The starting design is an antibody Fv modelled against an HPr family phosphocarrier protein from an Oscillospiraceae bacterium. Its heavy-chain loops lie along a target helix, and its light-chain loops cover that helix's end and the following loop.

Starting design: VH: EVQLQESGPSLVKPSQTLSLTCSVTGDSVTSNLRNWIRKFPGNKLEYMGYISPRGRTAYNPSLESRISITRDTSKNQYYLQLNSVTTEDTATYFCARLDIFLKSFYWGQGTTLTVSS VL: QAVVTQESALTTSPGETVTLTCRSSTGAITTDITVNWVQEKPDHLFTGLIGGISNRVPGVPARFSGSLIGDKAALTITGAQTEDEAIYFCALSSGGSFVFGGGTKLTVL

Target: MTIRFASVNDIKEFVSIATVQPFSIRVDDGEHCVNATSFMEMCTLDFRKPLAVDAGSAENEAQLALAAQNYIAS

Predicted complex (target, then binder):
């Protein structure tokens, strides 16, 4: 799925939500692919772009999408 | 120095609403996940739910119909409401912060609440 | 929902190394799961020890360490002290929530 952030506070929110999930979540800006549970790594991404999210399965992606609805692009 | 302090009544009657306050000092209530956790007699812990930095909530499915977590950022407080309580809701209630860097819980002192006729 | 299992009780002696374990009914505990270790002392004194899998909370003695051992999360106390006598809980992230284990009562004789 694809996400967008408007601010660093949105990143803090997403990292917090990712931390309480029991599966791997990776976020990719086209140059870097980072762990969604690491606030420091997430801050290295280019937030002017839509970001690709890989949660490992369609079931995990649906669960994450429900928790992170406000950030999903499209 | 960060401190979390629970407050509220120590006794509630069955069918009433349990209401607790967590007062946060040394930190902003919006800086991390803010959680409620309870400990039953007999050493069983139950995670109840959170309110996020942006105000989103998520609840333990077993409580979802009865629980509400809210906050007041101007008072730097967050709150627990649990509706329609029974004697099985007798527990020690804790507020807790989940740190975004260490991924650890920072616990309040706890407040014991008894549900009795 | 996941069931989190811990040893009910362990006994050790001052200076000994003891390892507490935490197992999930849903499968192996991996680096994708947020693990917490928490110490309870009398009068509901709860202290976070470890966050993530191995991140020691500042102020927690260096003798406490967290790890993965096989399919389980582990808390190791290297050189146990008499003040380490407590109940130790683990918690695992689970679908936007946490599930706590039943706790391990550690006795130091």
């Amino acid at each position: 799925m694809t996400i967008r952030f408007a601010s660093v506070n949105d990143i803090k929110e997403f990292v917090s939500i990712a931390t309480v999930q029991p599966f791997s979540i990776r976020v990719d800006d086209g140059e870097h692919c980072v762990n969604a549970t690491s606030f420091m790594e997430m801050c290295t991404l280019d937030f002017r772009k839509p970001l690709a999210v890989d949660a490992g399965s369609a079931e995990n992606e649906a669960q994450l999408a429900l928790a992170a609805q406000n950030y999903i692009a499209s | 120095e960060v401190q979390l302090q629970e407050s509220g009544p120590s006794l509630v009657k069955p069918s009433q609403t349990l209401s607790l306050t967590c007062s946060v000092t040394g930190d902003s209530v919006t800086s991390n996940l803010r959680n409620w956790i309870r400990k039953f007699p007999g050493n069983k812990l139950e995670y109840m739910g959170y309110i996020s930095p942006r105000g989103r909530t998520a609840y333990n499915p077993s409580l979802e119909s009865r629980i509400s977590i809210t906050r007041d950022t101007s008072k730097n407080q967050y709150y627990l409401q649990l509706n329609s309580v029974t004697t099985e809701d007798t527990a020690t209630y804790f507020c807790a912060r989940l740190d975004i860097f260490l991924k650890s819980f920072y616990w309040g002192q706890g407040t014991t609440l008894t549900v009795s006729s | 929902q996941a069931v989190v299992t811990q040893e009910s009780a362990l006994t050790t002696s001052p200076g000994e190394t003891v390892t507490l374990t935490c197992r999930s009914s849903t499968g192996a505990i991996t680096t994708d799961i947020t693990v917490n270790w928490v110490q309870e002392k009398p009068d509901h004194l709860f202290t976070g020890l470890i966050g993530g899998i191995s991140n020691r909370v500042p102020g927690v003695p260096a003798r406490f360490s967290g790890s993965l051992i096989g399919d389980k999360a582990a808390l190791t106390i290297t050189g146990a002290q008499t003040e380490d006598e407590a109940i130790y809980f683990c918690a695992l992230s689970s679908g936007g929530s946490f599930v706590f284990g039943g706790g391990t009562k550690l006795t130091v004789l």

Binding was never measured; all structures and outcomes here are computed predictions. Binder residues carry H: (heavy) or L: (light), target residues have no prefix, and numbering is sequential along each chain. Each design modifies the parent, the best design so far.

## Design 1

L:Ser94, in CDR-L3, only grazes Val20 and Pro22. Is the L:p.Ser94Asp variant a weaker or stronger predicted partner for the target?

Apparently neither, so the parent stays. Aspartate remains just as peripheral, which probably explains why its charge is tolerated.

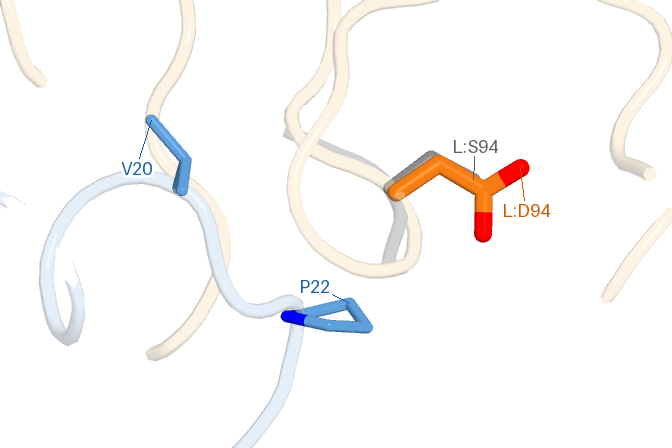
L:p.Ser94Asp, with the old side chain gray, the new one orange, and target Val20 and Pro22 blue. Each close-up shows one of several predicted models, with close polar atoms joined by dashes; the text counts only contacts that most of the models share.

## Design 2

H:Ile100 in CDR-H3 rests against Lys12, Val15 and Phe39, while L:Asp32 in CDR-L1 meets Phe23 and Ser24. What do H:p.Ile100Thr and L:p.Asp32Glu do to predicted affinity?

They lower it sharply, leaving no reliable pose. Polar threonine may suit the greasy patch poorly, though the longer glutamate could also contribute.

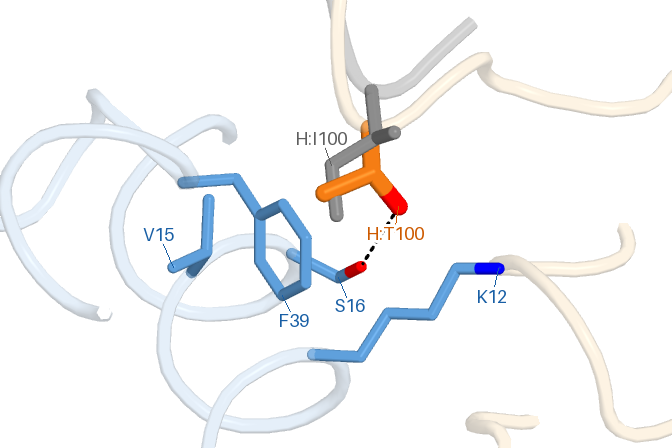
H:p.Ile100Thr beside Lys12, Val15, Ser16 and Phe39.

## Design 3

H:Leu98 in CDR-H3 brushes Thr19 and Val20. L:Ser93 in CDR-L3 touches Val20 and hydrogen-bonds to the Gln21 backbone. Can you say whether H:p.Leu98His with L:p.Ser93Asp raises predicted binding?

It doesn't; it lowers it greatly, and the binder's placement becomes uncertain. Burying a charge beside Val20 may be costly, but histidine's effect cannot be separated out.

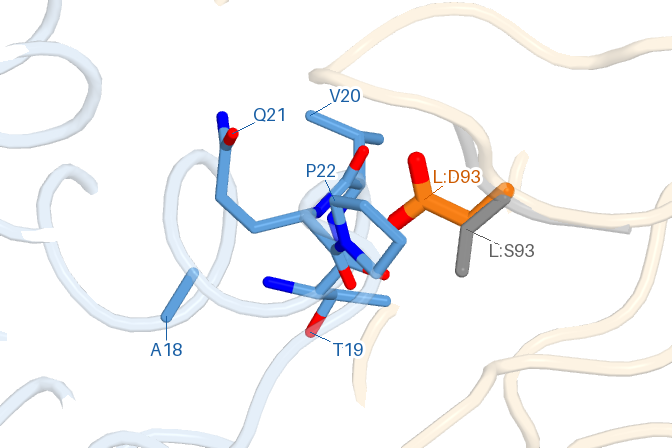
L:p.Ser93Asp laid onto the parent's pose, near Thr19, Val20 and Gln21.

## Design 4

L:Gly96 in CDR-L3 bonds backbone to backbone with Val20, while H:Leu98 skims Thr19 and Val20. Do H:p.Leu98Tyr and L:p.Gly96Arg make a weaker or stronger modelled partner?

Weaker, it appears. Tyrosine settles against Thr19, arginine scarcely reaches Val20, and L:Gly95 takes over the backbone bond and adds one to Gln21. H:Lys103 loses its hold on Thr19 and its bond to the Thr37 backbone, perhaps because tyrosine crowds it.

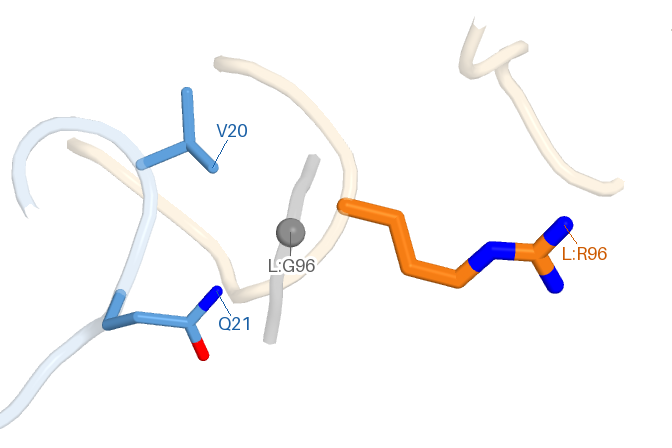
L:p.Gly96Arg beside Val20 and Gln21.

## Design 5

H:Ile100 sits against Lys12, Val15 and Phe39, and L:Ser93 against Val20 and the Gln21 backbone. What do H:p.Ile100Phe and L:p.Ser93Asn do to computed affinity?

They lower it steeply, with no trustworthy pose to inspect. Both replacements are larger, so either might overfill its site.

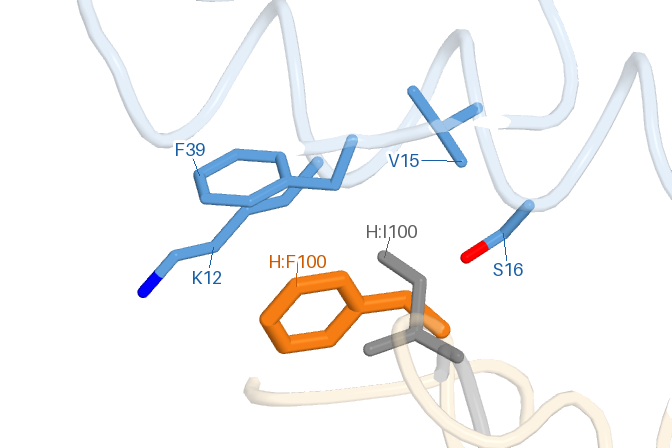
H:p.Ile100Phe with Lys12, Val15, Ser16 and Phe39.

## Design 6

H:Pro53 in CDR-H2 lightly touches Lys12, Glu13 and Ser16, and L:Ile33 in CDR-L1 leans on Pro22. Does combining H:p.Pro53Ala and L:p.Ile33Leu raise predicted binding?

It doesn't; it lowers it severely. The pose is too uncertain for contacts to explain why, though either substitution could reshape its loop.

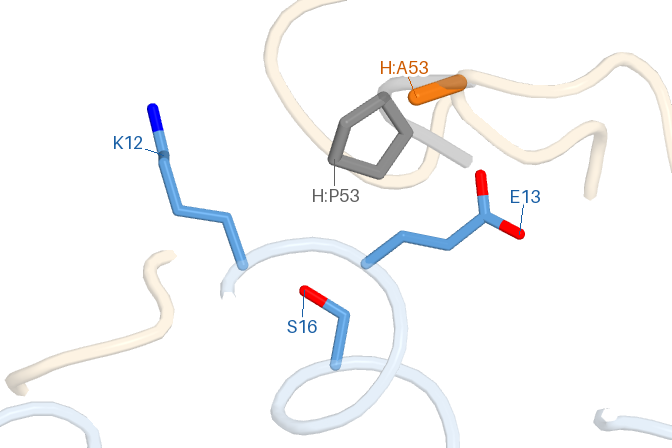
H:p.Pro53Ala near Lys12, Glu13 and Ser16.

## Design 7

L:Phe98 in CDR-L3 presses against Val20. Is the L:p.Phe98Trp variant predicted to be a weaker or stronger partner?

Far weaker, it appears, and here a single substitution is responsible. No dependable pose emerges, but the larger ring plausibly lacks room.

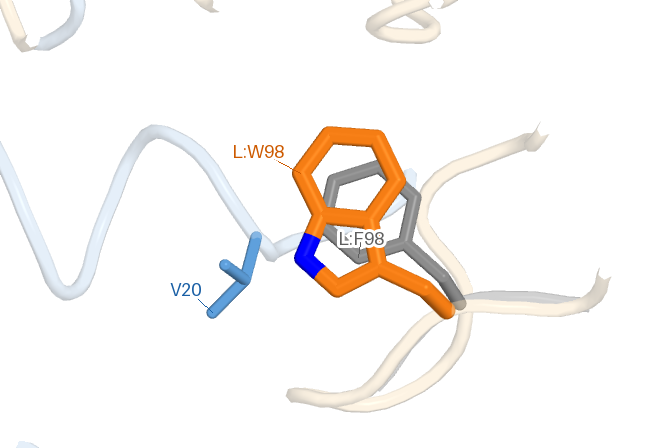
L:p.Phe98Trp beside Val20.

## Design 8

H:Phe101 in CDR-H3 contacts Phe39 and Met40. L:Thr34 in CDR-L1 touches Thr19 and hydrogen-bonds to its backbone. What do H:p.Phe101Tyr and L:p.Thr34His do to expected affinity?

They lower it. Tyrosine keeps the same neighbours, whereas histidine lies against Thr19 and Thr37 without the backbone bond. That missing bond seems the likelier cause.

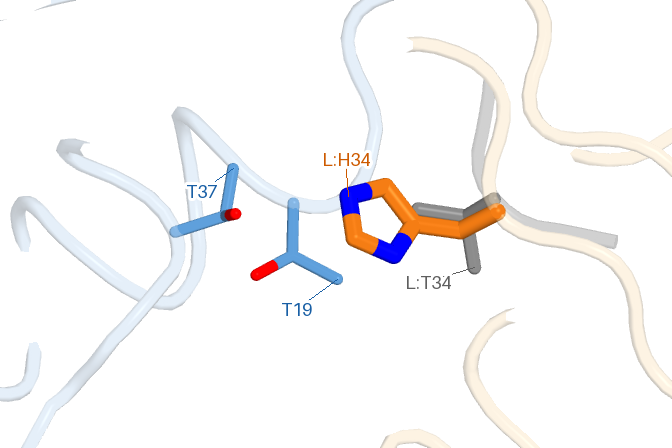
L:p.Thr34His with Thr19 and Thr37.

## Design 9

The parent, still the starting design, holds L:Asp32 against Phe23 and Ser24. Can you say whether L:p.Asp32Ser raises predicted binding?

It does, and this design becomes the parent. Serine touches the same residues, so contacts alone do not explain the gain. A small neutral group may be easier than a carboxylate to shield from water beside Phe23.

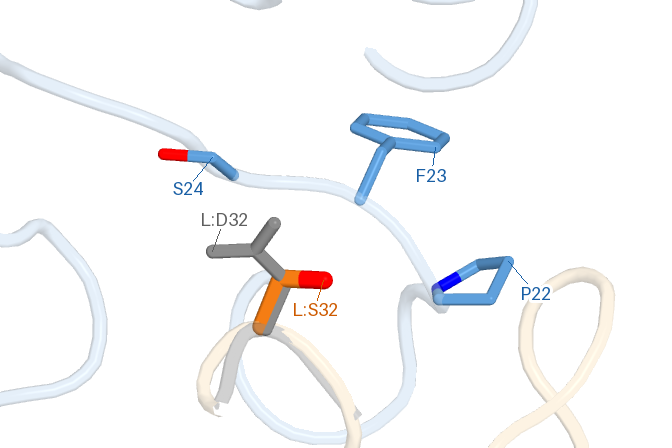
L:p.Asp32Ser near Pro22, Phe23 and Ser24.

## Design 10

H:Arg54 in CDR-H2 forms a salt bridge with Asp10 and meets Glu13 through packing and a backbone hydrogen bond. L:Gly96 bonds to Val20's backbone. Do H:p.Arg54Trp and L:p.Gly96Phe give a weaker or stronger computed partner?

Weaker, it appears. Tryptophan keeps the Glu13 contacts and lies against Asp10, Asn70 and Tyr71, without the salt bridge. Phenylalanine reaches Ala67, and the Val20 bond again shifts to L:Gly95, suggesting that replacing L:Gly96 distorts the loop.

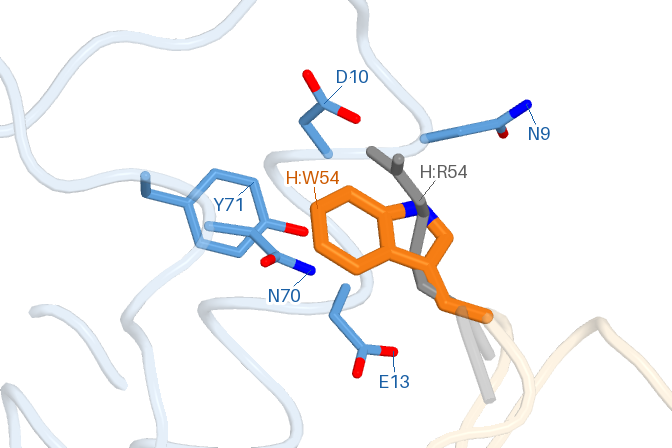
H:p.Arg54Trp among Asp10, Glu13, Asn70 and Tyr71.

## Design 11

H:Arg56 in CDR-H2 hydrogen-bonds to the backbone of Leu66 and Ala67, while H:Ile100 spans Lys12, Val15 and Phe39. What do H:p.Arg56Pro and H:p.Ile100Val do to modelled affinity?

They lower it. Proline cannot donate those bonds and merely grazes Asn70, while the shorter valine loses Phe39. Either loss could matter, as could shifts in neighbouring contacts.

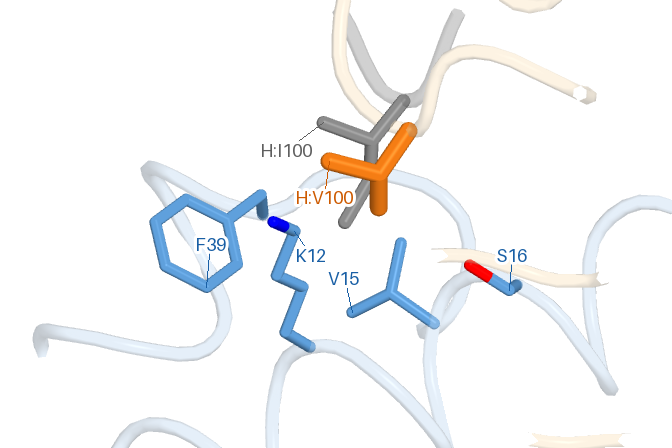
H:p.Ile100Val near Lys12, Val15, Ser16 and Phe39.

## Design 12

In this parent, H:Pro53 rests on Lys12 and Glu13, and H:Arg54 engages Asp10 and Glu13. Does pairing H:p.Pro53Gln with H:p.Arg54Ser raise predicted binding?

It does, and both are carried forward. Glutamine touches Glu13 and hydrogen-bonds to Ser16, while serine bonds to Glu13 through both backbone and side chain. These bonds seem to outweigh losing the salt bridge and some contacts elsewhere, though neither substitution is tested alone.

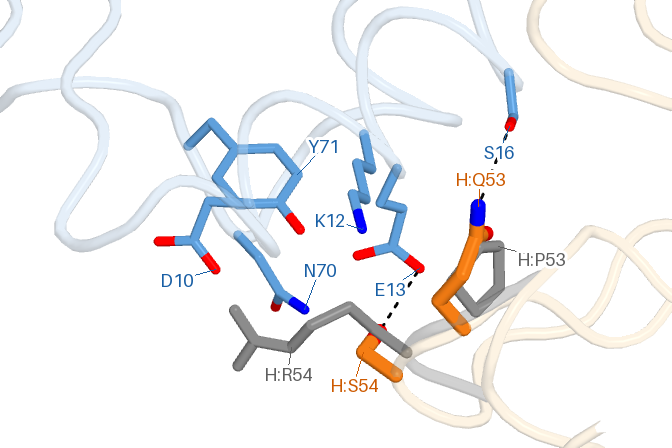
H:p.Pro53Gln and H:p.Arg54Ser with Asp10, Lys12, Glu13, Ser16 and Asn70.

## Design 13

L:Thr34 touches Thr19 and bonds to its backbone, while L:Ser94 skirts Val20 and Pro22. Do L:p.Thr34Tyr and L:p.Ser94Trp make a weaker or stronger predicted partner?

Much weaker, it appears, despite several added contacts. Tyrosine touches Thr19 and bonds to Thr37, but the Thr19 backbone bond disappears, as it does with histidine. Tryptophan meets Pro22 while L:Ile33 loses it. The bulky rings may displace better interactions than they create.

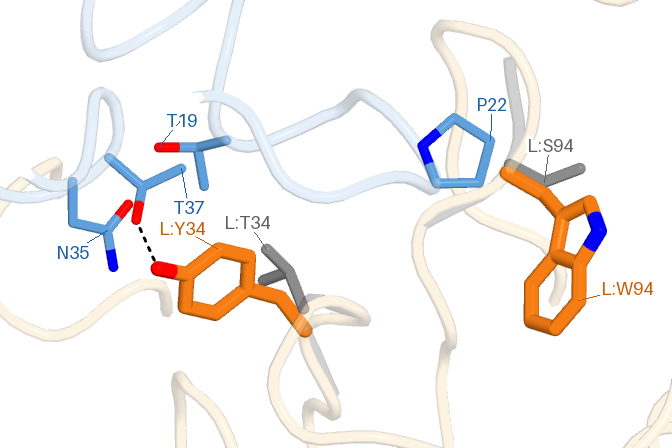
L:p.Thr34Tyr and L:p.Ser94Trp with Thr19, Pro22, Asn35 and Thr37.

## Design 14

H:Leu102 in CDR-H3 makes no lasting target contact, and L:Gly95 in CDR-L3 only brushes Val20, Gln21, Pro22 and Gln63. What do H:p.Leu102Tyr and L:p.Gly95Ile do to predicted affinity?

They raise it, and both join the parent. Isoleucine nestles against Pro22, Phe23 and Gln63, while tyrosine finds no steady target partner. Added hydrophobic packing is the likely reason, although tyrosine could help indirectly.

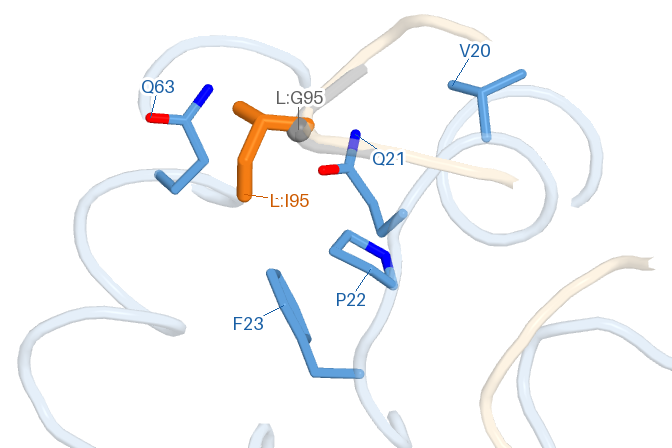
L:p.Gly95Ile near Pro22, Phe23 and Gln63.

## Design 15

H:Gly55 in CDR-H2 just reaches Glu13. Can you say whether H:p.Gly55Ala raises computed binding?

It doesn't; predicted binding is flat, and the parent stays. Alanine makes no consistent target contact, so its methyl group probably has little to add.

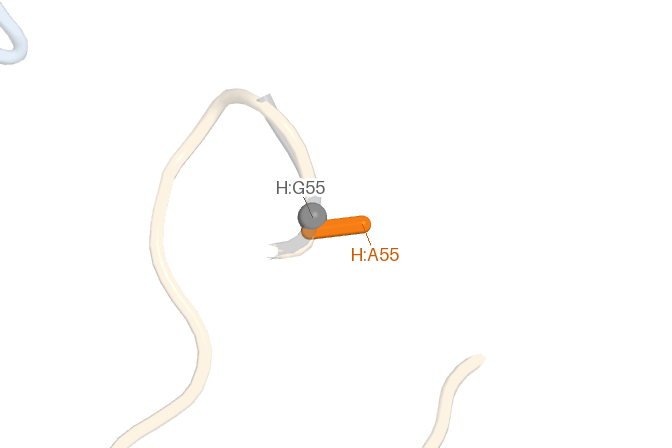
H:p.Gly55Ala, with no target residue close enough to draw.

## The resulting binder

The best overall is design 14, predicted to bind far better than the start, with a confidently modelled interface. It carries H:p.Pro53Gln, H:p.Arg54Ser, H:p.Leu102Tyr, L:p.Asp32Ser and L:p.Gly95Ile.

Final design: VH: EVQLQESGPSLVKPSQTLSLTCSVTGDSVTSNLRNWIRKFPGNKLEYMGYISQSGRTAYNPSLESRISITRDTSKNQYYLQLNSVTTEDTATYFCARLDIFYKSFYWGQGTTLTVSS VL: QAVVTQESALTTSPGETVTLTCRSSTGAITTSITVNWVQEKPDHLFTGLIGGISNRVPGVPARFSGSLIGDKAALTITGAQTEDEAIYFCALSSIGSFVFGGGTKLTVL

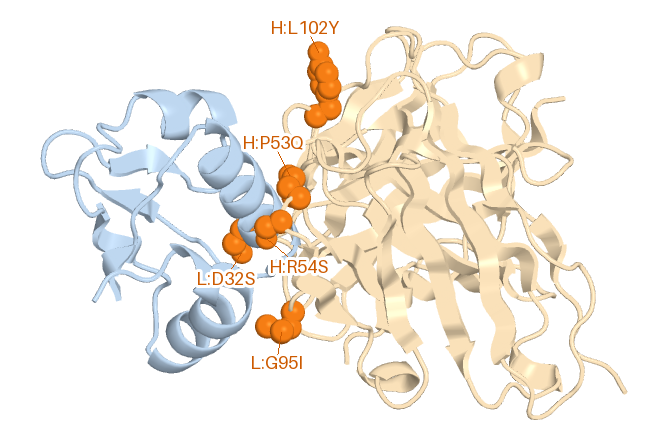
The final complex, with the target pale blue, the binder pale orange, and side chains that differ from the start as orange spheres.

Along the target helix, the predictions favor neutral hydrogen-bonding side chains: H:Ser52 and H:Ser54 for Glu13, and H:Gln53 for Ser16. Nearby, they favor a long donor, H:Arg56, for Gln69 and the Leu66 backbone, hydrophobic H:Ile100 and H:Phe101 against Phe39, and H:Lys103 stretching across Thr19 and Thr37.

Around the helix end and loop, they favor small residues that bond to the target backbone: L:Thr34, L:Ser93 and L:Gly96. Hydrophobic cover comes from L:Phe98 on Val20 and from L:Ile33 and L:Ile95 on Pro22, with small, uncharged L:Ser32 beside Phe23.

The predictions argue most directly against tryptophan in place of L:Phe98. Paired substitutions also caution against enlarging the small backbone-bonding residues or replacing H:Ile100. On this target, they favor extra packing that leaves the backbone bonds from Thr19 to Gln21 intact.